# Reading a nanobody interface on the DUF6723 family protein, one mutation at a time

The target is a DUF6723 family protein from *Paraburkholderia tropica*, and the binder is a nanobody, numbered here sequentially along its chain.

Target sequence: MSMRKAQLQAARLNAARGKVRAPTRDDYDVDIHPERIEEGRYYAALRILRTTDGKLIYPFDGCARPGPCTSADEVKEAARSMANELIRADVNDPEA

Starting nanobody: QVQLQESGGGLVQAGGSLRLSCAASGYISRFKIVGWYRQAPGKEREFVAAIHRSGVTLYADSVKGRFTISRDNAKNTVYLQMNSLKPEDTAVYYCAAGNSWAFDNAYWGQGTQVTVSS

Co-folded model of the target and the binder:
């Protein structure tokens, strides 16, 4: 079991026991992977995991992927911007 | 117990606009996220747009740039402004109110029909 996976399991156990503190901006793992659909057309796979309790904030079924953009760097920046907005909202009013 | 009521649906020509409203019987602000799904005949219900009570919005790819979701807490209402409508937007539109972006255990309205003619 990887270090990250073990940490997530512990967080989920603590959440089940009601031992979850309010998240801060530093309590989210953000994974961004650009994907080239065709020349000059990129989307990003964006995943946001809240580490205080192991809850997946993004993606959800039907959600838009960041993009399209004309380069990998551009779509990575779009994905980071989206992640920052979602994290800001969640810090202020966390999902249950 | 919360009831959601959609309104503003109808028949419109392609390229036209409609504004849908979702009114709640209780305070809509008690929900962290309010949004819209749609379902066309023979298709699965699909996400359209949602707004967090902080103001953050998310849209499905098929509607980005054409639809705008907004909230008016004073009127206890969430709106979906639909511009540049296409025949593919024809569906029953459902309002949903819940506490996660996935709308787990959300409350759902009865739906309003939107028909876009070519």
């Amino acid at each position: 079991m990887s270090m990250r996976k073990a940490q997530l399991q512990a967080a989920r156990l603590n959440a089940a026991r009601g031992k979850v503190r309010a998240p801060t901006r530093d309590d989210y793992d953000v994974d961004i992977h650009p994907e080239r659909i065709e020349e000059g057309r990129y989307y990003a796979a964006l995943r946001i995991l809240r580490t205080t309790d192991g809850k997946l904030i993004y993606p959800f079924d039907g959600c838009a992927r960041p993009g399209p953009c004309t380069s990998a760097d551009e779509v990575k920046e779009a994905a980071r911007s989206m992640a920052n907005e979602l994290i800001r909202a969640d810090v202020n009013d966390p999902e249950a | 117990q919360v009831q959601l009521q959609e309104s503003g649906g109808g028949l419109v020509q392609a390229g036209g606009s409609l504004r849908l409203s979702c009114a709640a019987s209780g305070y809509i602000s008690r929900f962290k996220i309010v949004g819209w799904y749609r379902q066309a005949p023979g298709k699965e219900r699909e996400f359209v747009a949602a707004i967090h009570r902080s103001g953050v919005t998310l849209y499905a790819d098929s509607v980005k740039g054409r639809f705008t979701i907004s909230r008016d807490n004073a009127k206890n209402t969430v709106y979906l402004q639909m511009n540049s409508l296409k025949p593919e937007d024809t569906a029953v539109y459902y309002c949903a109110a819940g506490n996660s972006w996935a709308f787990d255990n959300a409350y759902w309205g009865q739906g309003t029909q939107v028909t876009v003619s070519s």

Every structure and every verdict on binding below comes from computation; none of it was measured in an experiment.

## CDR2 facing Ala89 and Asp93

The first mutant carries His52Leu/Ser54Asp, two changes in the nanobody's CDR2. It is predicted to weaken binding by a wide margin, so the starting nanobody remains the working design. There, binder His52 packs against target Ala89 and Asp93, and binder Ser54 rests on Ala89. With both mutations, the model no longer settles on a reliable placement. One plausible factor is that Asp54 brings a negative charge close to a target surface that already holds Glu85 and Asp93. The two changes were made together, so their effects can't be separated.

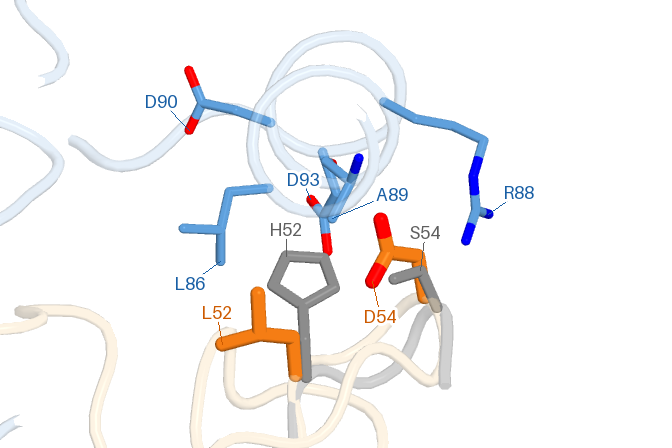
Close-up of His52Leu/Ser54Asp laid onto the earlier pose, with the old side chains in gray, the new ones in orange and target residues Leu86, Arg88, Ala89, Asp90 and Asp93 in blue. Dashes in these pictures mark polar contacts in a single prediction; the description keeps to bonds found in a majority of the models.

Arg53Ile/Ser54Thr changes two neighboring CDR2 residues. Predicted binding is weaker, and the working design stays as it was. In that design, binder Arg53 forms a salt bridge with target Asp93, while Ser54 packs on Ala89. The mutant yields no dependable pose in which to look for replacements. Isoleucine has no charge to offer Asp93, which probably contributes, though Thr54 may play a part too.

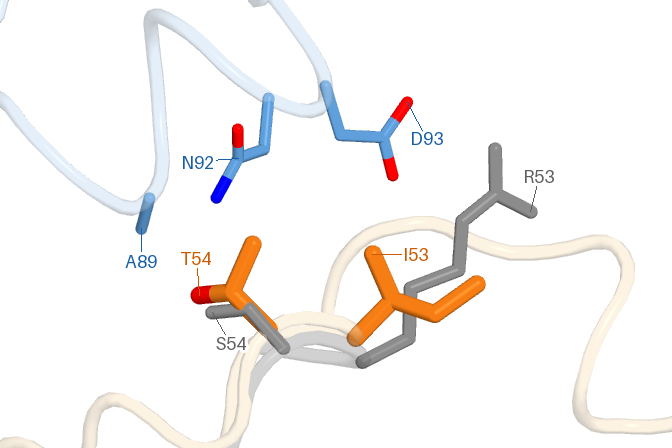
Close-up of Arg53Ile/Ser54Thr laid onto the earlier pose, with target residues Ala89, Asn92 and Asp93.

The same two positions change again in Arg53Lys/Ser54Val. The modelled interaction gets weaker here as well, and the mutant is set aside. Lysine keeps the positive charge that arginine presents to target Asp93, so lost charge can't be the explanation this time. Valine does give up the polar group of Ser54, the residue that sat on Ala89. Since the model finds no trustworthy arrangement for the pair, the contacts don't show which change matters.

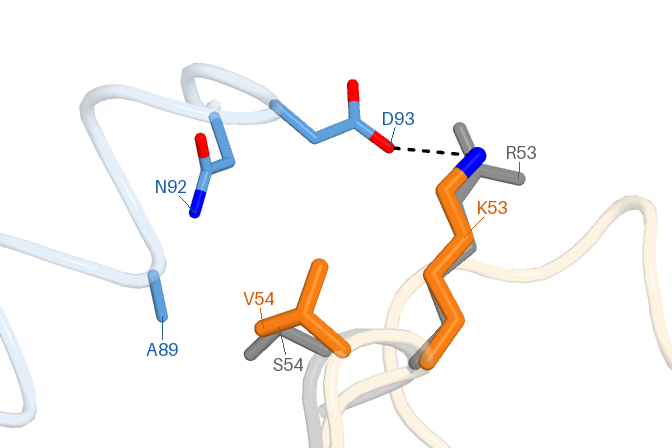
Close-up of Arg53Lys/Ser54Val, with target residues Ala89, Asn92 and Asp93.

## CDR3 beside Phe60

Ala102Ser is a single mutation in CDR3. Predicted binding is much weaker, and alanine stays. This is a surprisingly large drop for a small change: binder Ala102 only grazes target Phe60, and serine adds little more than a hydroxyl group. The model loses its confident placement of the nanobody, but the contacts don't explain why.

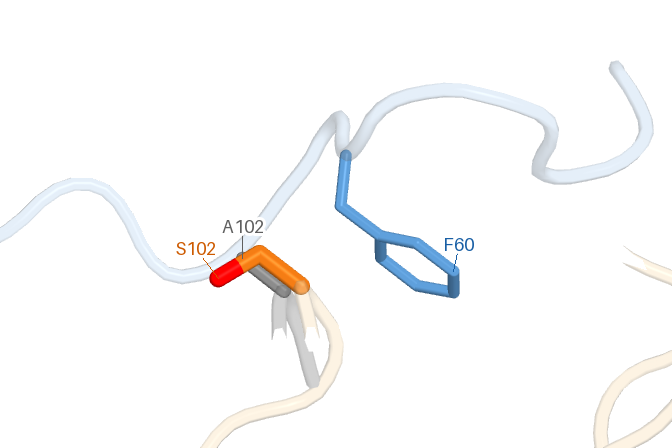
Close-up of Ala102Ser, with target residue Phe60.

Ala102Val puts a larger, greasy side chain at the same CDR3 position. It too is predicted to weaken binding, so the working design is unchanged. On paper, valine might be expected to make more of target Phe60 than alanine's slight touch does, yet no reliable pose emerges. Size alone is a poor explanation, because the smaller serine fared badly here as well.

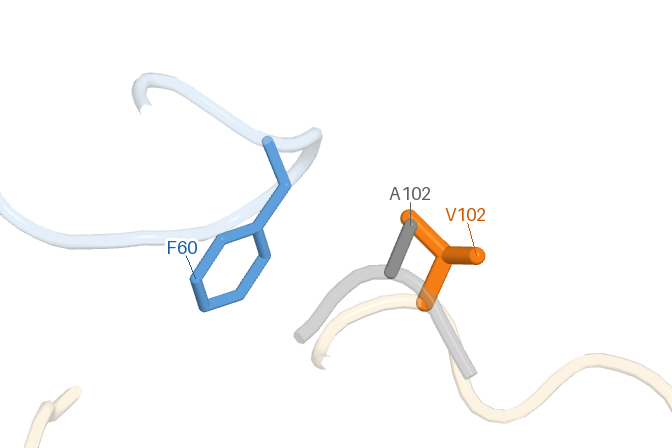
Close-up of Ala102Val, with target residue Phe60.

With Ala102Pro, position 102 receives a proline. The modelled interaction becomes far weaker, and Ala102 is kept. The light contact with target Phe60 was never much to lose. Proline restricts the backbone, however, and that may disturb the shape of CDR3, whose neighboring residues Ser100 and Trp101 also touch the target. The prediction offers no settled pose to confirm this.

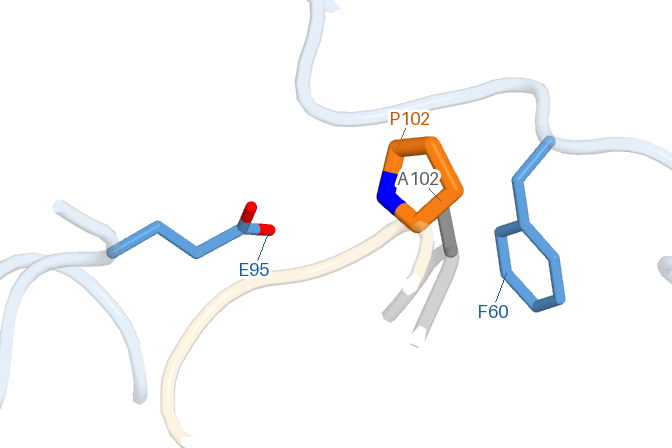
Close-up of Ala102Pro laid onto the earlier pose, with target residues Phe60 and Glu95.

## CDR2 and CDR3 near Asp93 and Glu95

Arg53Leu returns to CDR2, this time as a lone change. The mutant is predicted to bind less strongly, and Arg53 stays in the working design. Because nothing else differs, the loss belongs to this substitution. Binder Arg53 has a salt bridge with target Asp93, which uncharged leucine can't form, and that is the likely reason. The same reading suits the earlier isoleucine mutant, while the lysine one leaves open whether a positive charge is enough by itself.

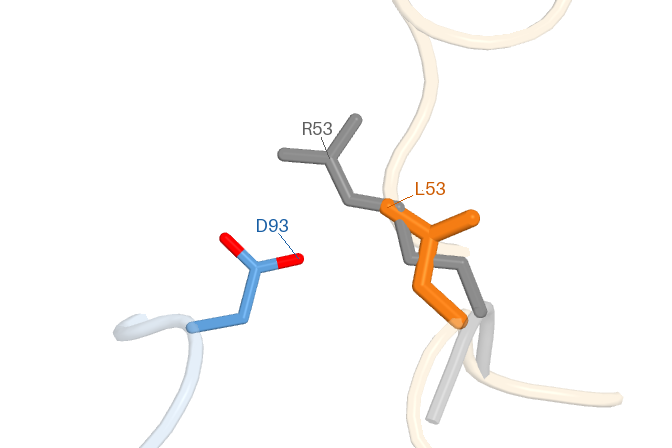
Close-up of Arg53Leu laid onto the earlier pose, with target residue Asp93.

Ser100Tyr replaces a small CDR3 residue with a large aromatic one. Binding is predicted to be much weaker, so serine remains. Binder Ser100 packs against target Glu95 in the working design. Tyrosine needs far more room, and there may not be enough of it in this part of the interface. The model doesn't arrive at a pose that would show where the ring goes.

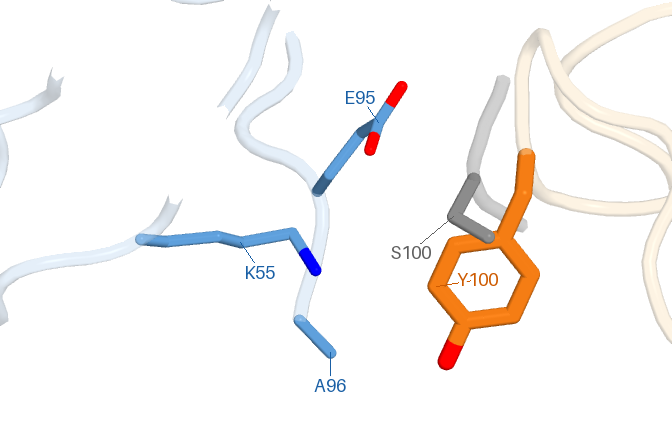
Close-up of Ser100Tyr, with target residues Lys55, Glu95 and Ala96.

## CDR1 and CDR3, from Asp93 to Phe60

Lys32Arg swaps one positively charged residue for another in CDR1. The mutation is predicted to strengthen binding, and the mutant becomes the working design. Binder Lys32 had a salt bridge with target Asp93, a side-chain hydrogen bond to the backbone of Pro94, and packing on both residues. Arg32 instead forms salt bridges with Asp90 and Glu95, hydrogen-bonds to the backbone of Asp93, and packs on Asp93, Pro94 and Glu95. Elsewhere, Ser54 loses its packing on Ala89. Arginine's broader charged group can engage several partners at once, which probably suits this acidic stretch.

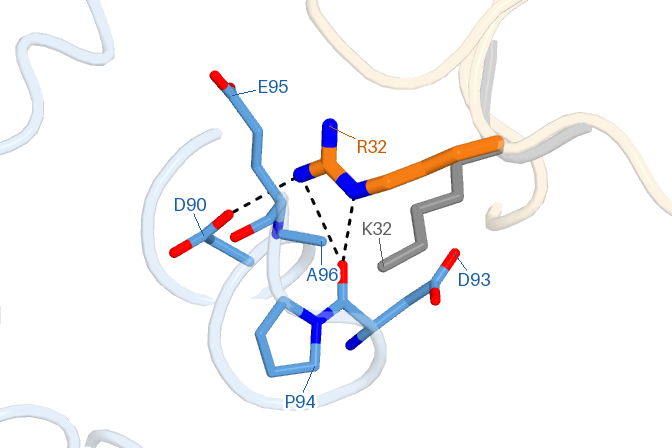
Close-up of Lys32Arg, with target residues Asp90, Asp93, Pro94, Glu95 and Ala96.

Ala102Ser appears again, now alongside Arg32. Predicted binding is about the same, and the working design keeps Ala102. Serine touches target Phe60 as lightly as alanine did, and nearby binder Ser100 gains a hydrogen bond to Glu95 without any clear predicted benefit. The same mutation looked very harmful in the starting nanobody, so its predicted effect seems to depend on the rest of the design. The contacts don't say how.

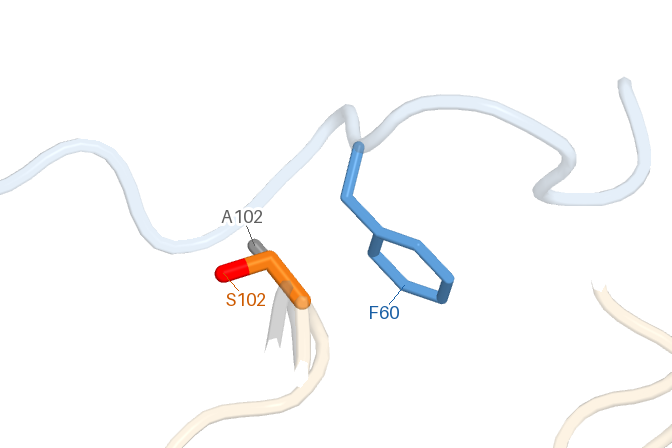
Close-up of Ala102Ser in the Arg32 design, with target residue Phe60.

## CDR2 against the target's helix

Val56Leu lengthens a greasy side chain in CDR2. The modelled interaction gets stronger, and Leu56 joins Arg32 in the working design. Binder Val56 packed on target Glu85 and Ala89; Leu56 keeps Glu85 but trades Ala89 for Leu86. The likely advantage is leucine's extra reach, which lets it meet another greasy side chain in Leu86.

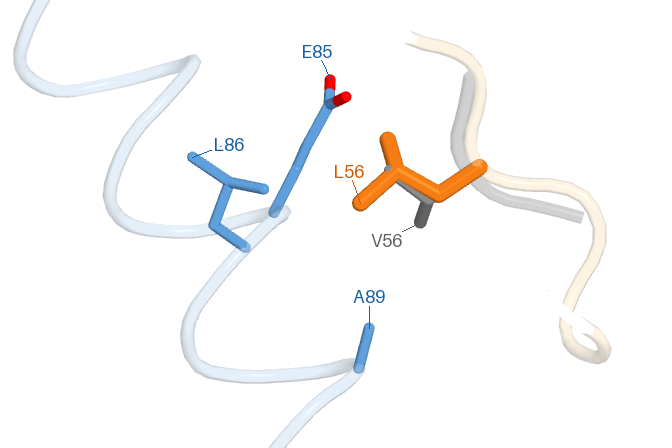
Close-up of Val56Leu, with target residues Glu85, Leu86 and Ala89.

Leu56His changes that position once more. It is predicted to weaken binding severely, and Leu56 stays. The leucine packs on target Glu85 and Leu86, whereas histidine is more polar and probably a poorer companion for Leu86. No confident placement is found for the mutant, so any new contacts remain unknown.

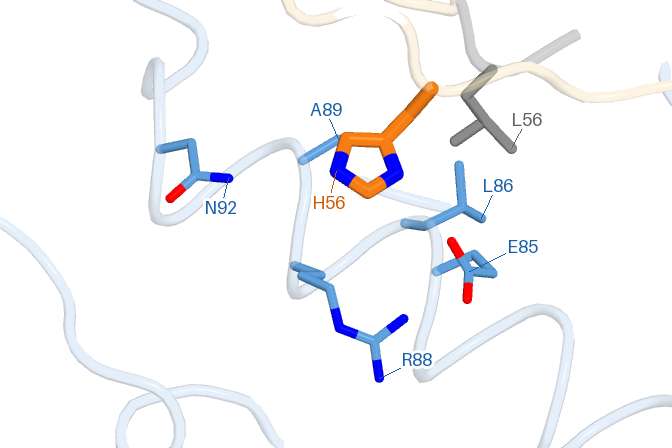
Close-up of Leu56His, with target residues Glu85, Leu86, Arg88, Ala89 and Asn92.

Leu58Trp lies two residues further along CDR2. Predicted binding is again much weaker, leaving the working design as it was. Binder Leu58 packs on target Tyr58, Phe60 and Leu86, a greasy group that might seem welcoming to an aromatic ring. Tryptophan is far bulkier than leucine, though, and probably doesn't fit in the space available. The model fails to place it with confidence.

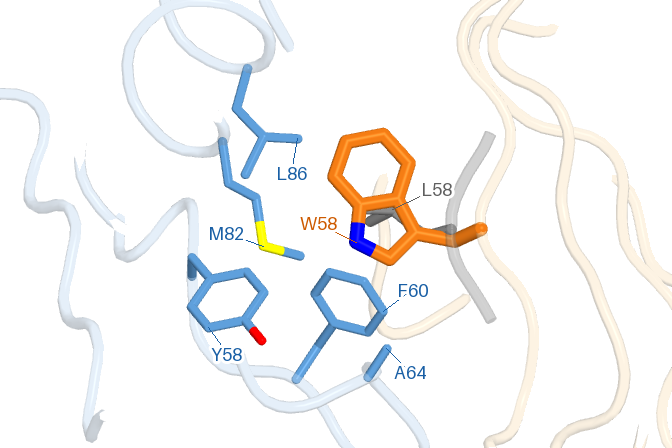
Close-up of Leu58Trp, with target residues Tyr58, Phe60, Ala64, Met82 and Leu86.

## CDR1 and CDR3 around Phe60

Phe31Tyr/Ala102Ser pairs a CDR1 change with the familiar one in CDR3. No real difference in binding is predicted, and neither mutation is carried forward. Binder residue 31 has no steady contact with the target as phenylalanine or as tyrosine, and residue 102 still only brushes target Phe60 after the change. With so little altered at the interface, a flat result is unsurprising.

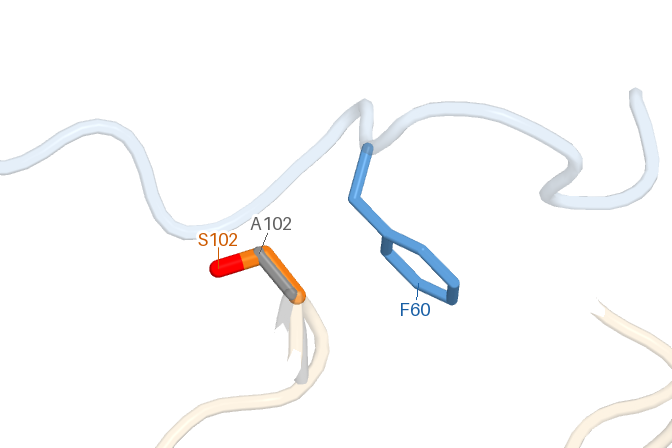
Close-up of Ala102Ser from the double mutant, with target residue Phe60.

Ala102Ser/Phe103Leu changes two adjacent CDR3 residues. This mutant is predicted to bind more strongly, and both mutations enter the working design. Binder Ser102 now packs properly on target Phe60, where Ala102 made only a slight contact. Residue 103 has no steady target contact before or after. Ala102Ser brought no clear gain in the two preceding mutants that carried it, so Leu103 may be helping indirectly, perhaps by altering how CDR3 sits. It was never tested alone, so that remains a guess.

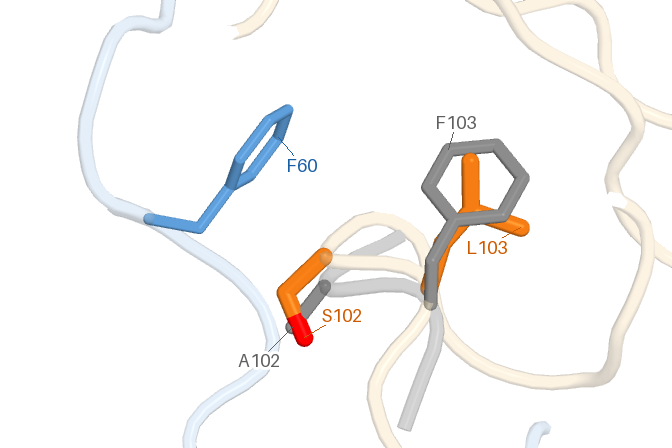
Close-up of Ala102Ser/Phe103Leu, with target residue Phe60.

## CDR1 and CDR2 at the acidic edge

Arg32His/His52Tyr alters one residue in CDR1 and one in CDR2. The predicted loss of binding is large, and both mutations are dropped. Binder Arg32 holds salt bridges with target Asp90 and Glu95, a side-chain hydrogen bond to the backbone of Asp93, and packing on Asp93, Pro94 and Glu95. Binder His52 packs on Ala89 and Asp93. Histidine is shorter than arginine and usually carries little charge, so it probably can't replace that network. Tyr52 may add to the damage, and without a reliable pose the two can't be told apart.

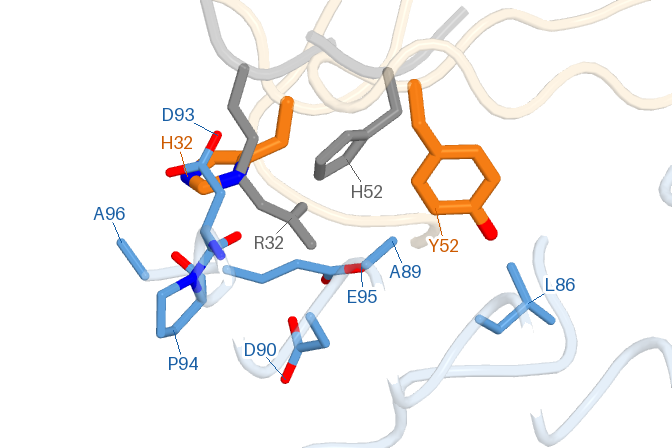
Close-up of Arg32His/His52Tyr, with target residues Leu86, Ala89, Asp90, Asp93, Pro94, Glu95 and Ala96.

## The best design

The strongest design by prediction carries Lys32Arg, Val56Leu, Ala102Ser and Phe103Leu, and its modelled interaction is far stronger than that of the starting nanobody.

Final nanobody: QVQLQESGGGLVQAGGSLRLSCAASGYISRFRIVGWYRQAPGKEREFVAAIHRSGLTLYADSVKGRFTISRDNAKNTVYLQMNSLKPEDTAVYYCAAGNSWSLDNAYWGQGTQVTVSS

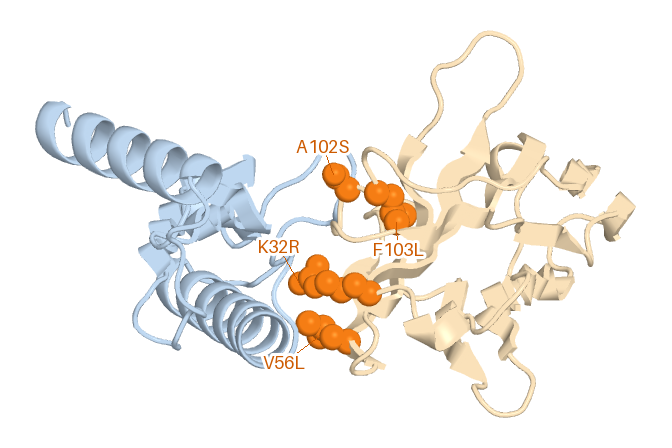
The whole final complex, with the target in pale blue, the nanobody in pale orange and the side chains that differ from the start as orange spheres.

## What this target wants from a binder

The predictions favor positive charge facing the target's acidic edge, formed by Asp90, Asp93 and Glu95. At binder position 32, arginine is preferred over lysine; histidine appeared only in a much weaker double mutant. At position 53, arginine is the one to keep. Leucine alone weakened predicted binding, and isoleucine and lysine did no better in pairs with changes at position 54. For positions 52 and 54, the safest reading is to leave His52 and Ser54 in place, since their replacements were tested only in combinations.

Beside target Leu86, the predictions favor greasy side chains of moderate size. Leucine beats both valine and histidine at position 56, and at position 58 leucine is far better than tryptophan. A greasy surface is therefore no guarantee that a larger ring will be accepted.

In CDR3, a small residue is favored at position 100, next to Glu95, where tyrosine was very costly. Position 102, by Phe60, depends on its surroundings: serine was harmful in the starting nanobody, neutral in later designs, and part of a gain when paired with Leu103. Valine and proline both did poorly there, though only in the starting nanobody. The pair Ser102 and Leu103 is best kept together, because the benefit has not been traced to either one.

Other contacts in the final model were never tested by mutation. Binder Phe47 and Trp101 both pack on target Phe60, and binder Asp61 and Lys64 hydrogen-bond through their side chains to the backbone of Arg65 and Gly67. They look worth preserving, but how much each contributes is unknown.